Engineer: The target is bovine StAR-related lipid transfer protein 5 (STARD5): MDLATAAQVSEAVAEKMLQYRRDKSGWKICREGNGVSVSWRPSVEFPGNLYKGEGIVNGTPEQVWDCVKPLAGTLRAQWDENVNSFEIIESLTDTLLFSRTTTPSAVMKLISPRDFVDLILVRTYEDGTISSNAANVEHPSCPPNPAYVRGFNHPCGCFCEPLPGEPNKTSLVTFFQTDLSGYLPQSVVDSFFPRSMAGFYANLEKAVKKFFG

The starting antibody Fv, numbered sequentially along each chain, is: VH: QVQLQESGPGLVRPSQTLSLTCTVSGYSISSGYSWSWVRQPPGRGLEWIGQIYYKGSTTYNPSLKSRVTMLRDTSKNQFSLRLSSVTAADTAVYYCARLTVTMYGTVYFDYWGQGSLVTVSS VL: DIQMTQSPSSLSASVGDRVTITCRASQDINGYLNWYQQKPGKAPKLLIYRASSLESGVPSRFSGSGSGTDFTFTISSLQPEDIATYYCQQTFSTPFTFGQGTKVEIK

Predicted complex (target, then binder):
Amino acid sequence: MDLATAAQVSEAVAEKMLQYRRDKSGWKICREGNGVSVSWRPSVEFPGNLYKGEGIVNGTPEQVWDCVKPLAGTLRAQWDENVNSFEIIESLTDTLLFSRTTTPSAVMKLISPRDFVDLILVRTYEDGTISSNAANVEHPSCPPNPAYVRGFNHPCGCFCEPLPGEPNKTSLVTFFQTDLSGYLPQSVVDSFFPRSMAGFYANLEKAVKKFFG
Amino acid sequence: QVQLQESGPGLVRPSQTLSLTCTVSGYSISSGYSWSWVRQPPGRGLEWIGQIYYKGSTTYNPSLKSRVTMLRDTSKNQFSLRLSSVTAADTAVYYCARLTVTMYGTVYFDYWGQGSLVTVSS
Amino acid sequence: DIQMTQSPSSLSASVGDRVTITCRASQDINGYLNWYQQKPGKAPKLLIYRASSLESGVPSRFSGSGSGTDFTFTISSLQPEDIATYYCQQTFSTPFTFGQGTKVEIK
């Protein structure tokens, strides 16, 4: 995929992410506590759910972004239990790249390791918000690998948002709608993502303190 | 219903500039998609010329890019093709077409104009 | 530029016959391949995108398959209205290139 095509693909993903961020209706809370809420609604992209995480993180937007960014120099793999490896396959620009992410086994090994191949765009907004915007693509350097179940990310990522008047706090809104592929009981899927998203926020809080505190 | 219609001169002299306009109805060209020109010489295959993304950026076929300019007039919902320094080899049916690019990397032309024959002859 | 080579350049078959057209890319295009139908004096019409996905409203007798560099388009039972020229197109990278076309006629 050349730069011109990848730019258009990634812009379509980013516009979908903005639609999710702006739509305040239709969300059902499925987990809430410790300043974090996880909500869901049916996905329009596949027969599964779109999950939204919302939480305030004690750290500057720059510090929080350094922990979560899907870019070179990220701290993400050092603290995120759900990311076994993050590999940049090809950078088209500093903010537009192909990645391969691997996950560990989960839920007492009921969910075997997955790999994901995504096109990623990072956007910056006038208010200082930075978003990551990712969705599944094919890449010739990342054929199916029998050591992993190939997953499929529908539009996903985060919005790392400054809070006016609170320079040492950050609003982080996350979106996930992931087809883990293979047959899994619905009860396992329905419990996995909310728990993982709540755990992500808890571990991020600890990571920000560890690296910047 | 989305419809595309080409307009412009059917005859152009060698070394002059070929100019065509595509008028789009049923969808605003600044609201989405890419808007493309494709040509077909008589009895031959199709050649992609280039496109304008709805946000305004352009991509041209490298074989033609030194002679191609594409512009749009969003107030008239039109986009245009200029091809300079034409020769007999530029004689073709010229189509405008809408290009869809999906979030997962799929690309195709879903709506086409009827085509306009442009003959380059002295 | 990625070259697309179609085979055959023309064919003639009877109503009800199975028709097969092949398309070869000069490099791996990761399944980013479309098939278009063009009837005489008309613009092309999308039939199949992403190698095997059928466009809405296209009859199920049309199908596509293949991967890597080698792709196949099939009409399972040729109908009189299927007289046309068929083009493959790669969309892996710009310039988006087409095969030279395959003309399908009825005996």

Analyst: All structures and binding outcomes here are computed predictions for each variant, not measurements.

Engineer: VH Lys55 forms salt bridges with target Glu11 and Glu15, and VL Arg50 forms one with target Glu138. Would VH Lys55Met with VL Arg50His leave binding unaffected?

Analyst: No, predicted binding drops sharply, and no reliable pose emerges. Losing positive charge opposite the glutamates probably outweighs any relief of the repulsion between VH Lys55 and target Arg123.

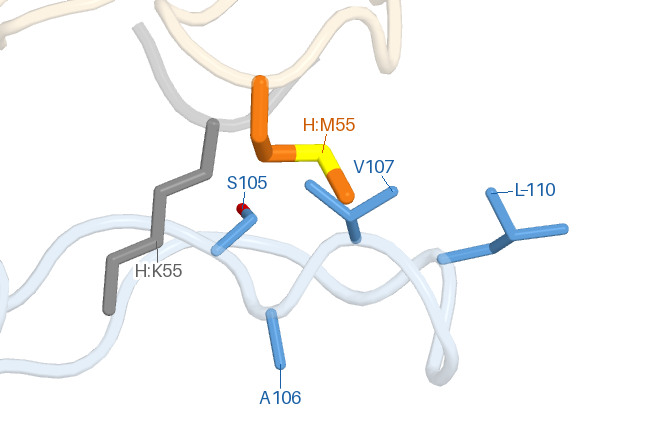
VH Lys55Met near target Ser105, Ala106, Val107 and Leu110, with the old binder overlaid on the new pose (old side chain gray, new orange, target blue). Dashes in these pictures mark polar contacts in a single prediction; a bond that most other predictions lack is treated as absent in the text.

Engineer: VH Ser34, in CDR-H1, hydrogen-bonds to target Gln8. Tell me whether VH Ser34Asp with VL Arg50His affects binding.

Analyst: It seems to: modelled binding is far weaker, and the placement is uncertain. Both changes make the binder less positive, which may suit this acidic site poorly.

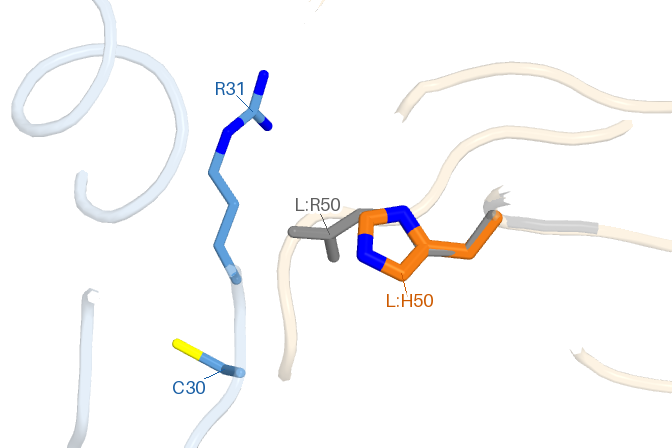
VL Arg50His near target Cys30 and Arg31, with the old binder overlaid on the new pose.

Engineer: VL Phe96, in CDR-L3, only grazes target Thr5. What is the expected effect of VL Phe96Thr?

Analyst: It is expected to diminish binding greatly. There is no dependable pose to explain why, though the ring may support the neighbouring loops.

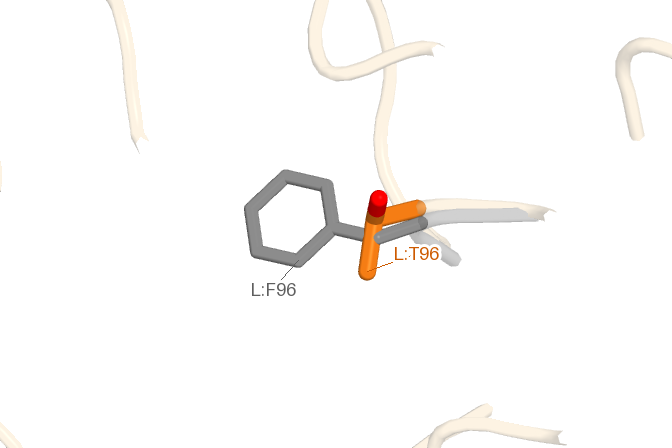
VL Phe96Thr, with the old binder overlaid on the new pose.

Engineer: VH Val101, in CDR-H3, rests against target Gln8 and Val9. Is binding unchanged by VH Val101Asp with VL Arg50His?

Analyst: No, predicted binding falls steeply, without a settled pose. Burying a carboxylate against that helix is probably costly, but its effect can't be separated from the histidine's.

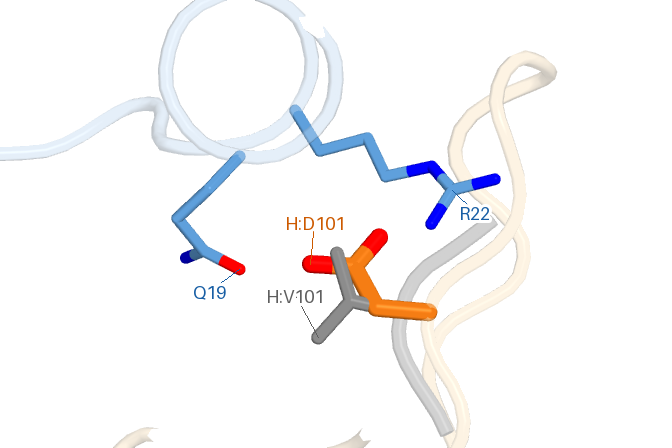
VH Val101Asp near target Gln19 and Arg22, with the old binder overlaid on the new pose.

Engineer: Does VH Ser34Ala, at the serine bonded to target Gln8, affect binding when paired with VL Arg50His?

Analyst: It seems to: computed binding weakens greatly, again with no trustworthy pose. Every pair so far shares VL Arg50His, which makes it a suspect, though it never appears alone. The start remains the working design.

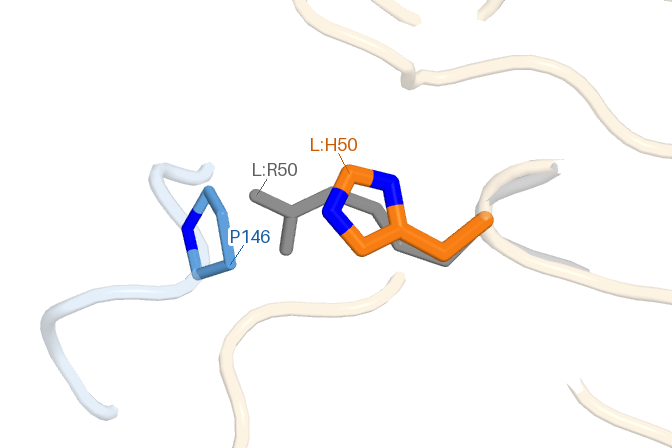
VL Arg50His near target Pro146, with the old binder overlaid on the new pose.

Engineer: Back to the ring that brushes target Thr5. What should I expect from VL Phe96Tyr?

Analyst: It is expected to enhance binding, and this variant becomes the working design. The tyrosine hydrogen-bonds to target Thr5, and VL Tyr32 gains contact with target Met1. The likely benefit is keeping the ring while giving the threonine a polar partner.

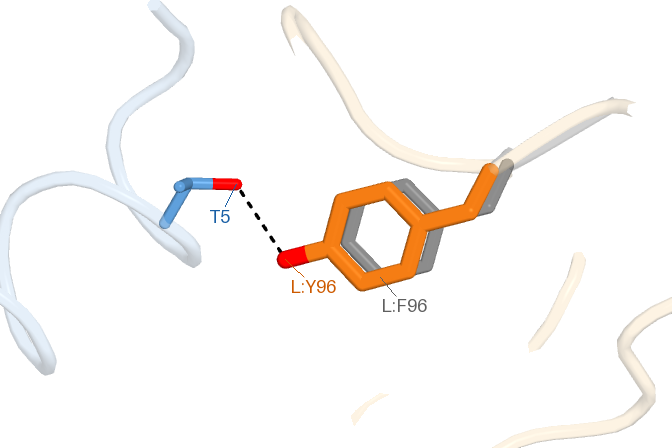
VL Phe96Tyr with target Thr5.

Engineer: VL Asn30 now lies against target Glu138, His139 and Pro140, and VL Phe92 against target Met1 and Pro140. Would VL Asn30His with VL Phe92Pro leave binding as it is?

Analyst: No, predicted binding drops, so neither is kept. The histidine retains the asparagine's contacts. The proline keeps target Met1 and gains a backbone hydrogen bond to Thr5, but leaves Pro140. VL Tyr32 and Ser93 also lose their packing against target Met1 and Asp2, respectively. Lost aromatic packing may be responsible, though either change could contribute.

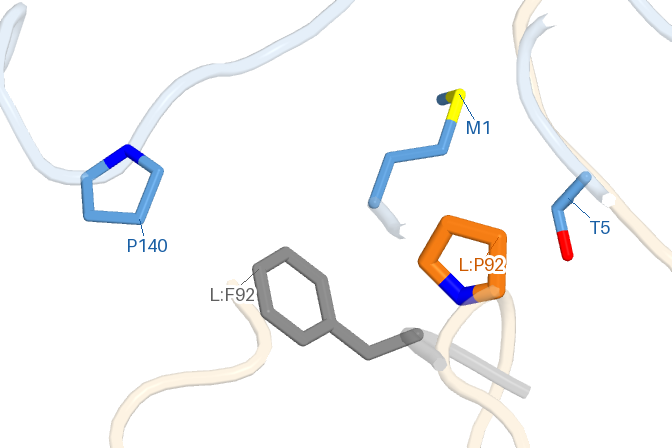
VL Phe92Pro with target Met1, Thr5 and Pro140.

Engineer: VL Tyr96 has that hydrogen bond to target Thr5. Tell me whether VL Tyr96Ser matters.

Analyst: It seems to: modelled binding is much weaker, and the binder can't be placed reliably. Serine and threonine both fare badly here, suggesting that a hydroxyl needs the ring's bulk and reach to help.

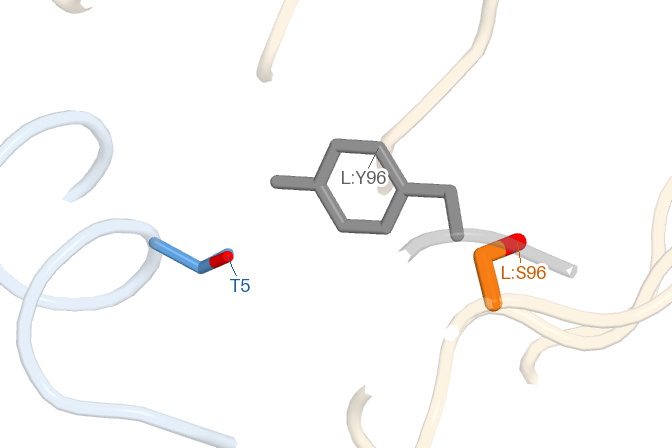
VL Tyr96Ser with target Thr5.

Engineer: In the working design, VL Arg50 of CDR-L2 only skims target Glu138. What is the expected effect of VL Arg50Asp?

Analyst: It is expected to diminish binding severely. No convincing pose results, but aspartate would plausibly repel the glutamate. Together with the histidine variants, this suggests that positive charge matters here.

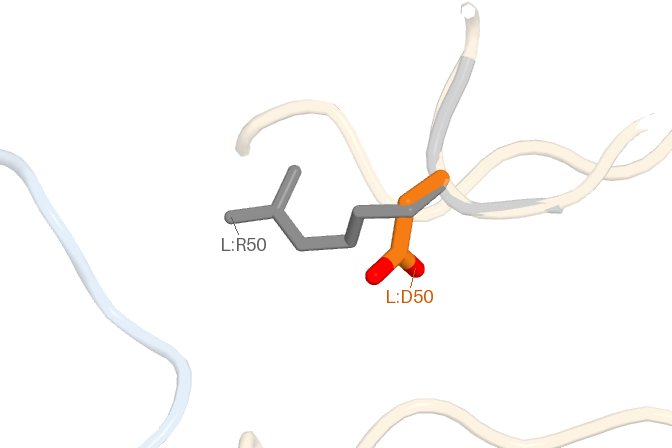
VL Arg50Asp, with the old binder overlaid on the new pose.

Engineer: VH Met103 sits against target Ala12, Val13, Lys16 and Pro155, while VL Phe92 meets target Met1 and Pro140. Would VH Met103Phe with VL Phe92Trp leave binding unaffected?

Analyst: No, predicted binding rises, and both join the working design. Each keeps those contacts, with the phenylalanine adding target Glu45 and the tryptophan adding target Glu138 and His139. VH Tyr104 also reaches target Asn136, and VL Ser93 hydrogen-bonds to the backbone of target Asp2. Larger aromatics probably cover these patches more fully, but neither earns the credit alone.

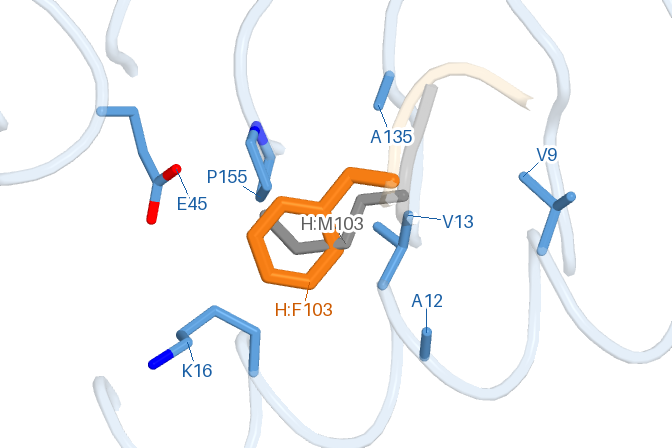
VH Met103Phe with target residues including Ala12, Val13, Lys16, Glu45 and Pro155.

Engineer: VH Gly105, in CDR-H3, lightly contacts target Met1, Val9 and Val137. Does VH Gly105Leu affect binding?

Analyst: It seems to: computed binding weakens sharply, so glycine stays. Leucine packs against target Val9 and Val13, but VH Val101 loses target Gln8, VH Phe103 loses target Ala12, and VH Lys55 loses its bridge to target Glu15. The added bulk apparently shifts how the loop sits.

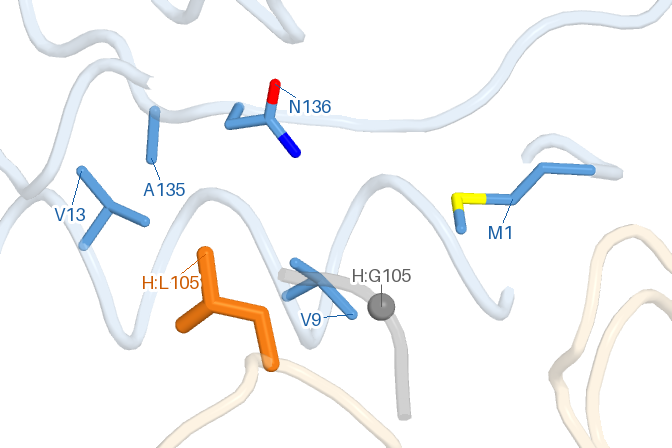
VH Gly105Leu with target Met1, Val9, Val13, Ala135 and Asn136.

Engineer: VL Asn30, in CDR-L1, currently touches target His139 and Pro140. What is expected of VL Asn30Gly?

Analyst: Essentially no effect on predicted binding, so the working design stands. The glycine only brushes target Glu138. VL Gly31 gains a backbone hydrogen bond to that glutamate, while the bridge from VH Lys55 to target Glu15 is lost. Gains and losses may cancel.

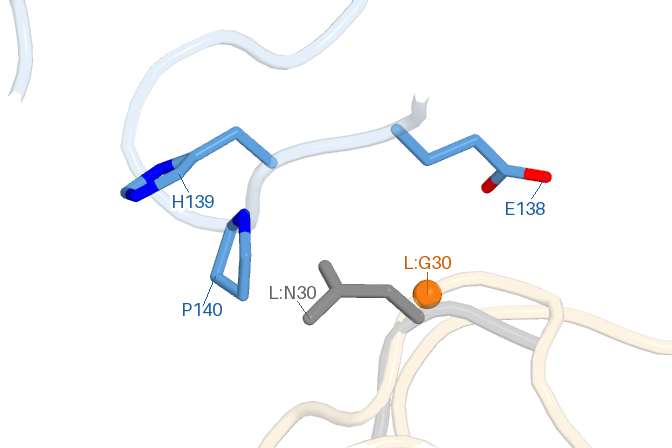
VL Asn30Gly with target Glu138, His139 and Pro140.

Engineer: At that same asparagine, would VL Asn30Ser leave binding unchanged?

Analyst: No, predicted binding rises, and the serine is carried forward. Both it and VL Arg50 pack against target Glu138, and VL Gly31 again makes its backbone bond. That bond also forms in the glycine variant, so the advantage may come from a small side chain that permits it while still making contact.

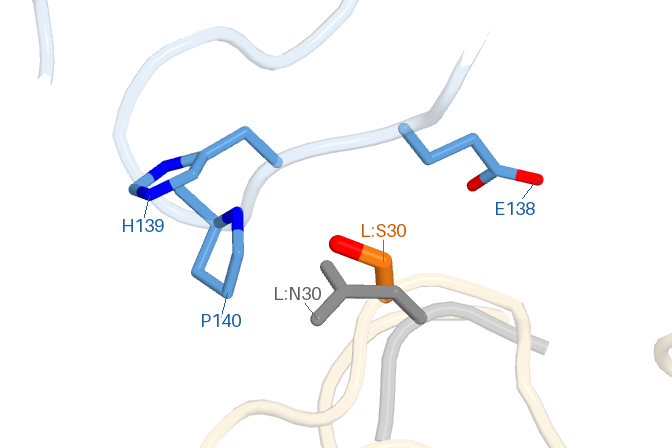
VL Asn30Ser with target Glu138, His139 and Pro140.

Engineer: VH Ser34 bonds to target Gln8, and VL Ser93 to the backbone of target Asp2. Tell me whether VH Ser34Arg with VL Ser93Lys affects binding.

Analyst: It seems to: modelled binding weakens, and neither is kept. The arginine hydrogen-bonds to target Thr5 and Gln8, but the lysine scarcely reaches Asp2. VL Thr94 loses its backbone bond to that aspartate, although VL Trp92 and Tyr96 gain bonds to it, and VH Val101 loses target Val9. Long side chains may disturb a close fit, but these mixed contacts don't settle the cause.

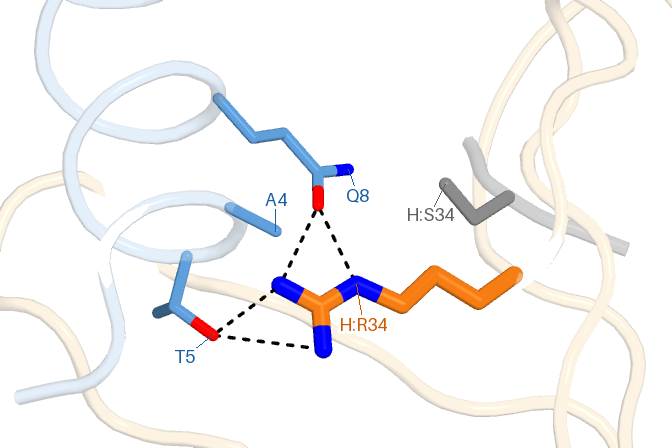
VH Ser34Arg with target Ala4, Thr5 and Gln8.

Engineer: Which design ranks highest overall?

Analyst: The one carrying VH Met103Phe with VL Asn30Ser, Phe92Trp and Phe96Tyr. Its predicted binding is far better than the start's, and its interface is modelled with confidence.

Its sequence is: VH: QVQLQESGPGLVRPSQTLSLTCTVSGYSISSGYSWSWVRQPPGRGLEWIGQIYYKGSTTYNPSLKSRVTMLRDTSKNQFSLRLSSVTAADTAVYYCARLTVTFYGTVYFDYWGQGSLVTVSS VL: DIQMTQSPSSLSASVGDRVTITCRASQDISGYLNWYQQKPGKAPKLLIYRASSLESGVPSRFSGSGSGTDFTFTISSLQPEDIATYYCQQTWSTPYTFGQGTKVEIK

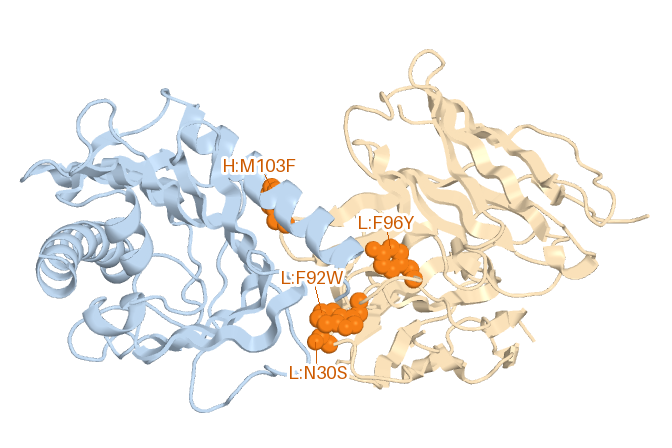
The whole final complex, with the target pale blue, the binder pale orange and side chains that differ from the start as orange spheres.

Engineer: What does this target want from a binder?

Analyst: The predictions favor aromatic and hydrophobic packing flanked by positive charge. VH Tyr53, Val101 and Phe103 cover the target helix from Gln8 to Lys16, VH Tyr104 meets the target loop around His154, and VL Trp92 covers target Met1, His139 and Pro140. VH Lys55 and VL Arg50 pair with target Glu11 and Glu138, respectively.

For polar contacts, they favor a hydroxyl-bearing ring at VL 96 for target Thr5, and small side chains elsewhere: VL Ser30 beside target Glu138, VH Ser34 at target Gln8, and VL Ser93 and Thr94 at target Asp2.

They argue against an acid at VL 50, a small polar residue at VL 96 and bulk at VH 105. Less certainly, because those changes come in pairs, they disfavor acids at VH 34 or 101, proline at VL 92, long basic residues at VH 34 or VL 93, and removing the charge at VH 55 or VL 50.